# Substitutions in a minibinder against an ASCH domain-containing protein

The target is an ASCH domain-containing protein from Rhodobacterales.

Target sequence: MNDHTENLNDTYPGAGTYCFGESKADSEAQLTLVRAGTKRLDCAALAEFGGDKDALPKVGRCDIATEWNGAPALVTKTTKVEQHRFCDVTWELAMDEGMGNSLADWKAYRSAYFGRNGGFDPEMMLVFERFDVVEDLAGRGITPTKD

Starting binder: MSRYDRILDVLLAMGQITEEIYEIIKEEFAETAKNLREFKILLRKFIKEMRKNGEIPEDVNIKLR

This is the structural model for those sequences.
């Protein structure tokens, strides 16, 4: 087993890890958008934080986005956190998630996502996290190897 | 294999949780959570408790998307 995360823990101590999307294809598409600069926003249902304010995203925190197979792909830094009801989301906000070419596209993607993942209500509160890319880890040459 | 295994496998591979903690989460939550949102709520609560007990380092942050 190759553990290629040790150098990242030195550079980004305490970084969490996460994976965009719910399938390999979805994850790859979102990483492509992030690398292209067209995705700089993500969201989650407020309810998934269980009322624990300490679990909310924090401005200034670096975290590691992985490829679908778990390999580190990008380091992101949270730059803004804001809450909006799903029904109040504007295209000017939602366009930065990269989920299609219109508010209707974004609403279709996210309503289906939330419906599959705990229930959807147009008035549900969402936590939006804006981020920058601090490092594209493809430049480090980190690849899984068989042992 | 449950869809929550992806989340846990990444946390384990990145050193965010130990093999012991991984197995506890699989047994206690991944088999019983009704949906991804409930799983994330349970996982965040469990991690917070493990930090308080010293079972997970306090400087390890867990991010779930």
């Amino acid at each position: 087993m190759n553990d290629h995360t040790e150098n990242l823990n030195d550079t980004y101590p305490g970084a969490g890890t996460y994976c965009f999307g719910e399938s390999k294809a979805d994850s790859e598409a979102q990483l492509t958008l992030v690398r292209a600069g067209t995705k700089r926003l993500d969201c989650a249902a407020l309810a998934e934080f269980g009322g624990d304010k300490d679990a909310l995203p924090k401005v200034g925190r670096c975290d590691i986005a992985t490829e679908w197979n778990g390999a580190p792909a990008l380091v992101t830094k949270t730059t803004k956190v804001e809450q909006h009801r799903f029904c109040d989301v504007t295209w000017e906000l939602a366009m930065d998630e990269g989920m299609g070419n219109s508010l209707a596209d974004w609403k279709a993607y996210r309503s289906a996502y939330f419906g599959r993942n705990g229930g959807f209500d147009p008035e549900m509160m969402l936590v939006f996290e804006r981020f920058d890319v601090v490092e594209d880890l493809a430049g480090r040459g980190i690849t899984p190897t068989k042992d | 294999m449950s869809r929550y295994d992806r989340i846990l496998d990444v946390l384990l591979a990145m050193g965010q949780i130990t093999e012991e903690i991984y197995e506890i989460i699989k047994e206690e939550f991944a088999e019983t959570a009704k949906n991804l949102r409930e799983f994330k709520i349970l996982l965040r609560k469990f991690i917070k408790e493990m930090r308080k007990n010293g079972e997970i380092p306090e400087d390890v942050n867990i991010k779930l998307r």

All structures and binding outcomes here are computed, not measured.

## Candidate 1

If the binder changes A to D at position 13 and R to H at position 44, it is predicted to bind about equally well. Position 13 makes no lasting contact either way. In helix 3, R44 forms a salt bridge and a hydrogen bond with target E48. H44 gives these up and lies against target F49 and A55. Neither substitution is kept.

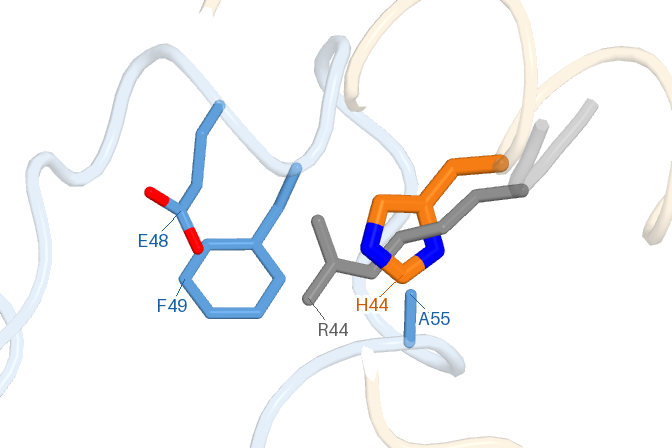
R to H at position 44 near target E48, F49 and A55, with the old side chain gray, the new one orange and target residues blue. Dashes in these pictures mark polar contacts in a single prediction; the text goes by what most predictions agree on, which may be fewer bonds.

## Candidate 2

Changing M to W at position 14 and R to M at position 44 has little predicted consequence for complex formation. In helix 1, W14 retains methionine's contacts with target T17, I64 and P72, reaches L8, T66 and P144, and hydrogen-bonds to the G70 backbone. M44 loses the bridge to target E48. A gain may be offsetting a loss, and both are set aside.

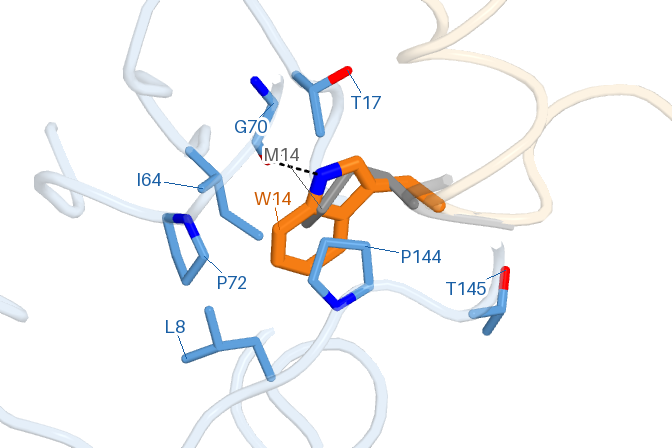
M to W at position 14, with target L8, T17, I64, G70 and P72.

## Candidate 3

Together, R to V at position 6 and M to H at position 14 are favorable for predicted binding. V6 stays against target W68 and adds C19. H14 sits among target T17, T66 and P72, and its ring donates a hydrogen bond to the G70 backbone, which methionine's side chain cannot do. Binder R3 also gains hydrogen bonds, so the credit cannot be assigned. This becomes the working design.

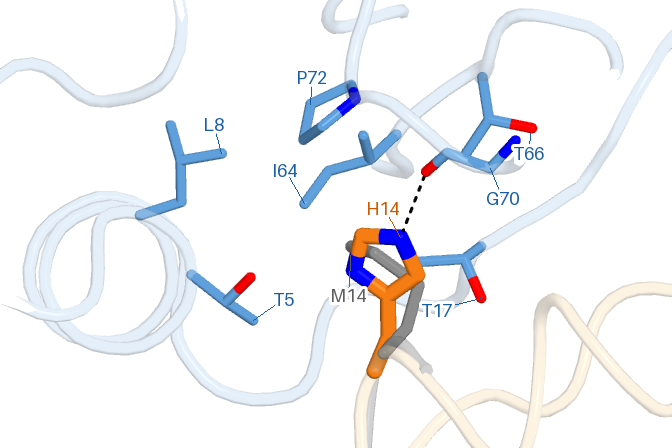
M to H at position 14, with target T17, T66, G70 and P72.

## Candidate 4

With I to M at position 41 in place, predicted binding stays level. This helix 3 residue still touches target E48 and G50 but leaves A47, while binder K40 loses its salt bridge to E48. The site seems to accept either hydrophobic shape, and I41 stays.

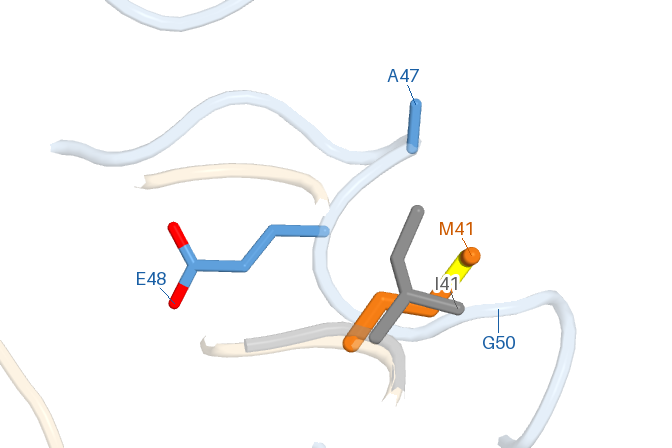
I to M at position 41, with target A47, E48 and G50.

## Candidate 5

When R to W at position 3 and L to S at position 64 are introduced, predicted binding declines sharply. R3 hydrogen-bonds to the backbone of target C19 and G21, whereas W3 finds no stable contact. Loop position 64 only grazes the target in either form. The lost hydrogen bonds are a plausible cause, though serine could also loosen the binder's loop. Both are discarded.

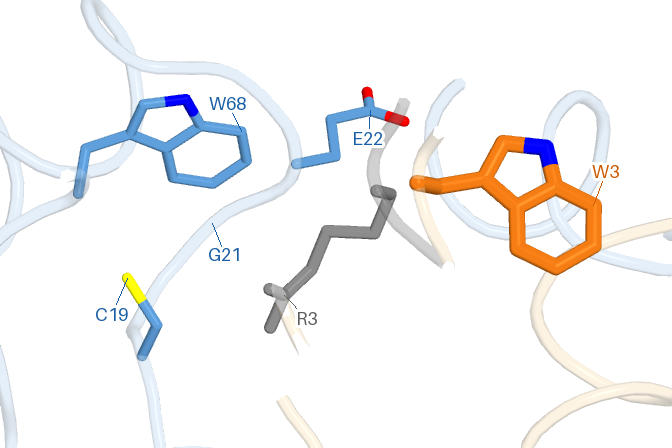
R to W at position 3, with target C19, G21, E22 and W68.

## Candidate 6

If K to D at position 48 and D to N at position 59 are made, the binder is expected to bind about as well as before. Binder K48's salt bridge with target D52 gives way to neighboring negative charges, while position 59 still only brushes target G14. The contacts do not explain why the charge reversal is tolerated. The working design is unchanged.

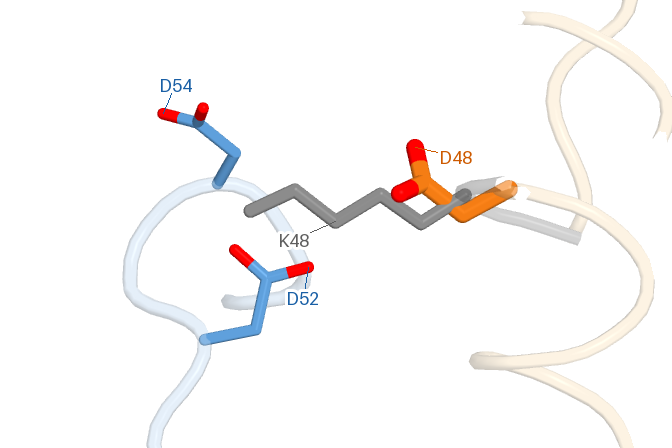
K to D at position 48, with target D52 and D54.

## Candidate 7

For D to F at position 9 with Q to N at position 16, the computed consequence is a gain in binding. D9 has no steady partner, but F9 rests against target G70, where the absent side chain leaves backbone accessible to a flat ring. The shorter N16 preserves hydrogen bonds to target A15 and T17. The new ring contact may help, though it is not tested alone. Both carry forward.

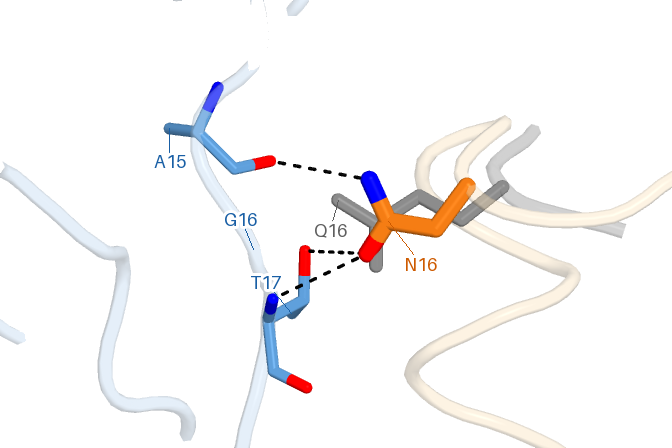
Q to N at position 16, with target A15, G16 and T17.

## Candidate 8

The pairing of F to Y at position 9 and N to F at position 61 is unfavorable for predicted binding. Y9 makes only glancing contact with target N69 and G70. Binder F61 retains the backbone hydrogen bond to target G14, but its nonpolar ring cannot replace asparagine's hydrogen bond to target D63. Either loss could matter, and F9 and N61 remain.

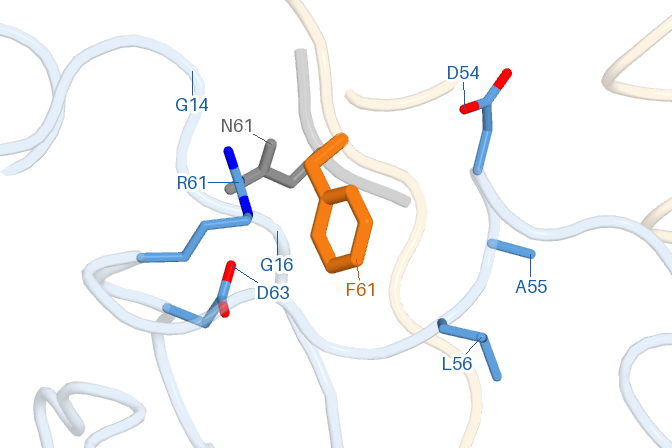
N to F at position 61, with target G14, G16, R61 and D63.

## Candidate 9

With R to Q at position 3 in place, predicted binding rises. Q3 keeps the hydrogen bond to the target's G21 backbone and lies against E22, giving up C19 and W68. A neutral amide can serve a backbone partner, but the contacts do not show why it outperforms arginine. Q3 joins the working design.

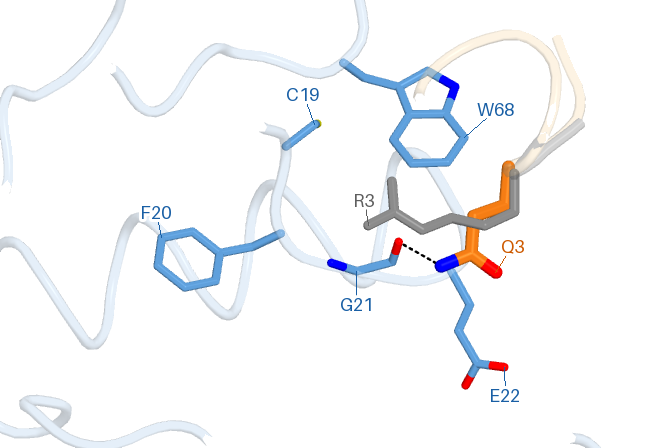
R to Q at position 3, with target C19, G21, E22 and W68.

## Candidate 10

When S to T at position 2 and R to D at position 37 are introduced, predicted binding drops steeply. Position 2 only skims target W68 either way. In helix 3, R37 lies along target E48 and hydrogen-bonds to the G118 and G119 backbone. D37 loses those bonds and brings a negative charge near E48, making it the likelier cause. Neither is kept.

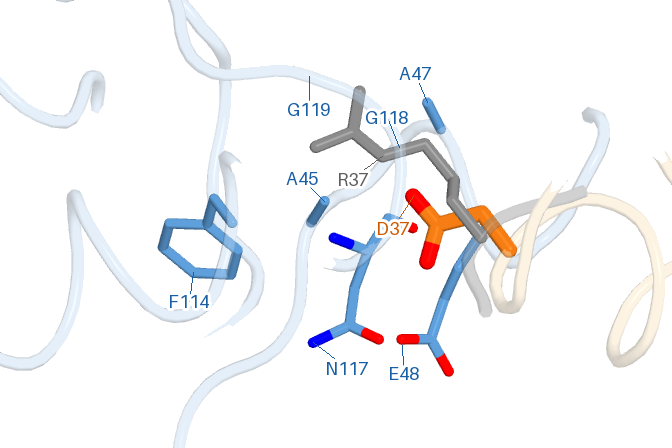
R to D at position 37, with target E48, N117, G118 and G119.

## Candidate 11

If Q to K at position 3 and L to Q at position 11 are made, the binder is predicted to bind equally well. K3 hydrogen-bonds to the backbone of target C19 and G21, much as arginine does. Q11 turns a marginal contact with target T17 into a hydrogen bond, but binder N16 loses its bond to that residue's backbone. This looks like a trade, and the working design stands.

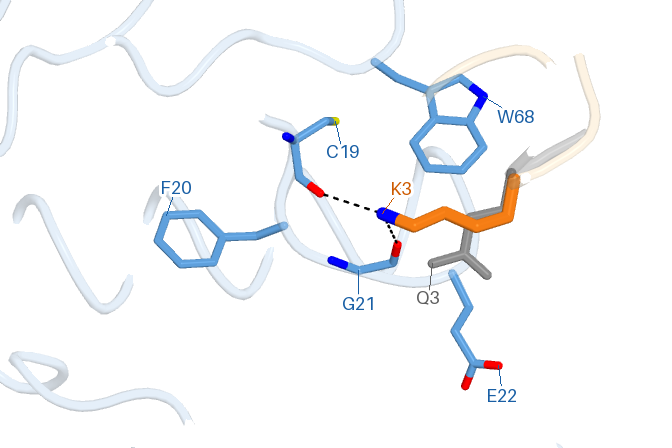
Q to K at position 3, with target C19, G21, E22 and W68.

## Candidate 12

Changing R to D at position 37 alone brings a large loss in predicted complex formation. D37 again sits near target E48, and a new backbone hydrogen bond to N117 evidently cannot make up for those lost to G118 and G119. This substitution is enough to account for candidate 10, probably through both repulsion and the missing donor. R37 stays.

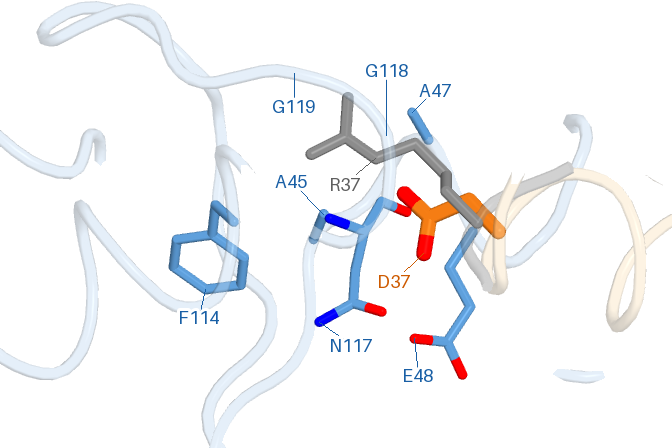
R to D at position 37, with target E48, N117, G118 and G119.

## Candidate 13

A to K at position 13 is neutral for predicted binding. Alanine has no lasting contact, and the longer lysine just reaches target N69, G70 and A71. This helix 1 position appears peripheral, consistent with candidate 1, and A13 is retained.

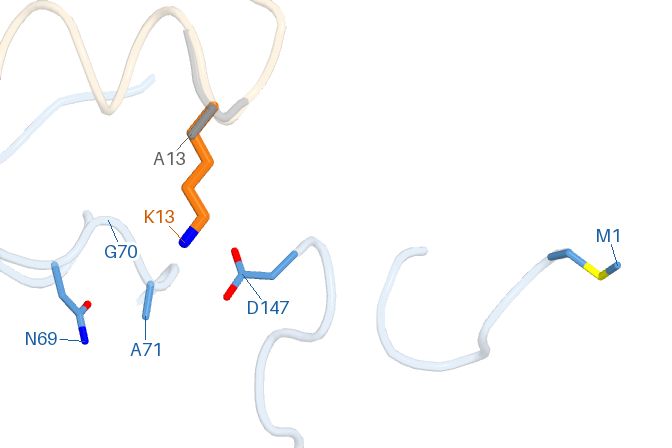
A to K at position 13, with target N69, G70 and A71.

## Candidate 14

With H to V at position 14 and I to M at position 41 in place, predicted binding falls a long way. V14 touches only target T17, losing P72 and the hydrogen bond to G70. M41 again leaves target A47. Since M41 was neutral in an earlier working design, valine's short reach is the likelier problem. Both are rejected.

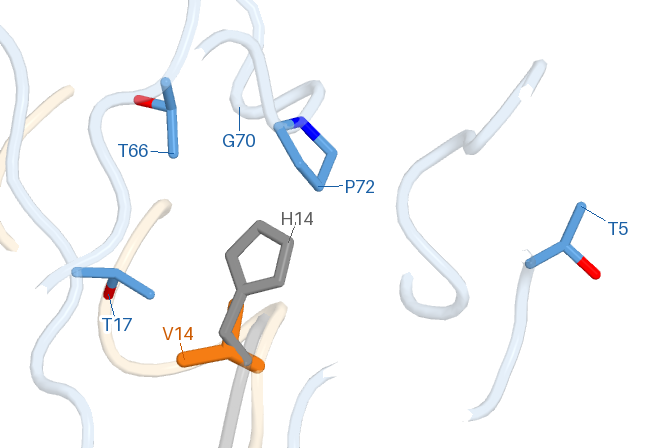
H to V at position 14, with target T17, G70 and P72.

## Candidate 15

When S to T at position 2 and V to Q at position 60 are introduced, predicted binding improves. T2 remains marginal beside target W68. In the binder's C-terminal loop, V60 hardly reaches target G14, whereas Q60 rests against it and hydrogen-bonds to the A15 backbone, which binder N16 releases. The longer, polar side chain probably helps, though it is not isolated. Both enter the working design.

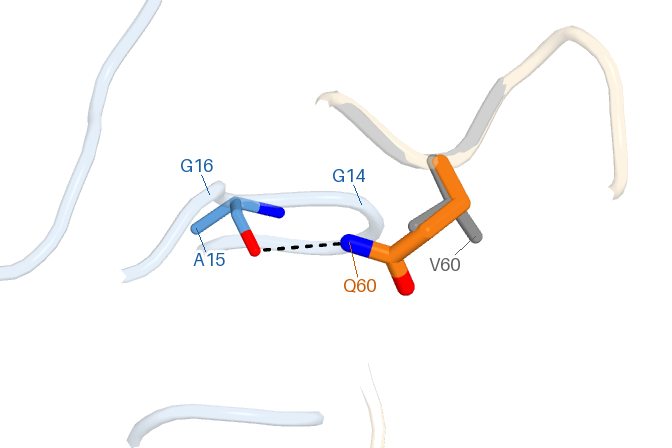
V to Q at position 60, with target G14, A15 and G16.

## Candidate 16

If R to D at position 37 and I to V at position 56 are made, the binder is expected to bind far worse. Loop position 56 has no steady target contact in either form. D37 once more faces target E48 and loses the bonds to G118 and G119, matching its effect alone. Neither is adopted.

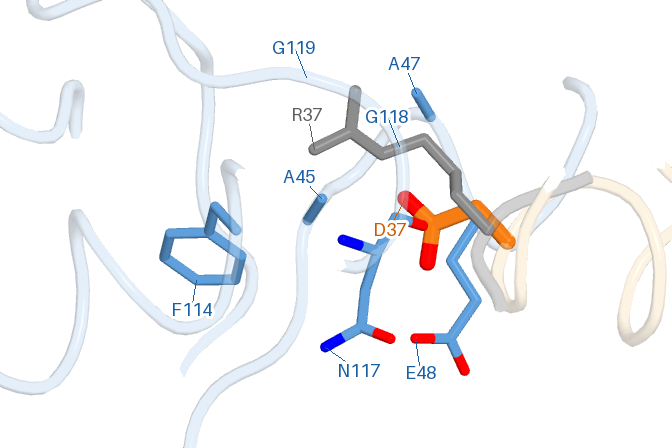
R to D at position 37, with target E48, N117, G118 and G119.

## The resulting design

Candidate 15 is the best overall, with a confidently modelled interface and far better predicted binding than the start. It carries the new residues T2, Q3, V6, F9, H14, N16 and Q60.

Final binder: MTQYDVILFVLLAHGNITEEIYEIIKEEFAETAKNLREFKILLRKFIKEMRKNGEIPEDQNIKLR

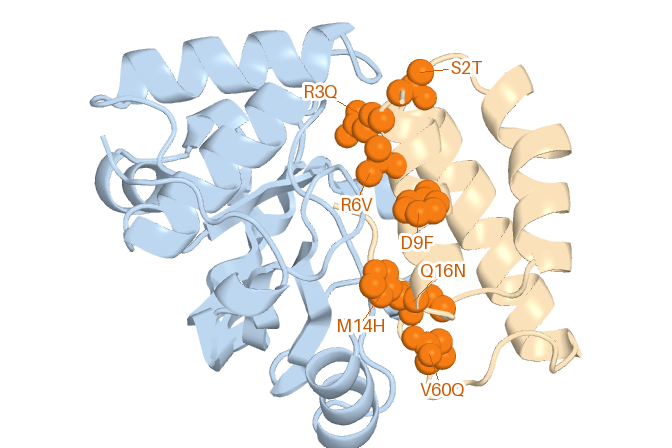
The final complex, with the target pale blue, the binder pale orange and side chains that differ from the start as orange spheres.

## What this target wants

The predictions favor hydrogen bonds to the target's exposed loop backbone. The clearest case is binder R37, which reaches target G118 and G119 beside the acidic E48. Binder H14 bonds to target G70, Q3 to G21, N16 to T17 and Q60 to A15. Hydrophobic V6, F9 and V10 complete the helix 1 face, covering target C19, W68, G70, T17 and Y18.

Binder K40, R44, K48, K63 and R65 pair with the target's acids, although replacements at 44 and 48 are tolerated in paired substitutions, and the others are not varied. Position 13 appears permissive, and position 41 accepts isoleucine or methionine.

The predictions argue most strongly against aspartate at position 37. They also disfavor valine at 14 and, with less certainty about which member is responsible, the pairs W3 with S64 and Y9 with F61.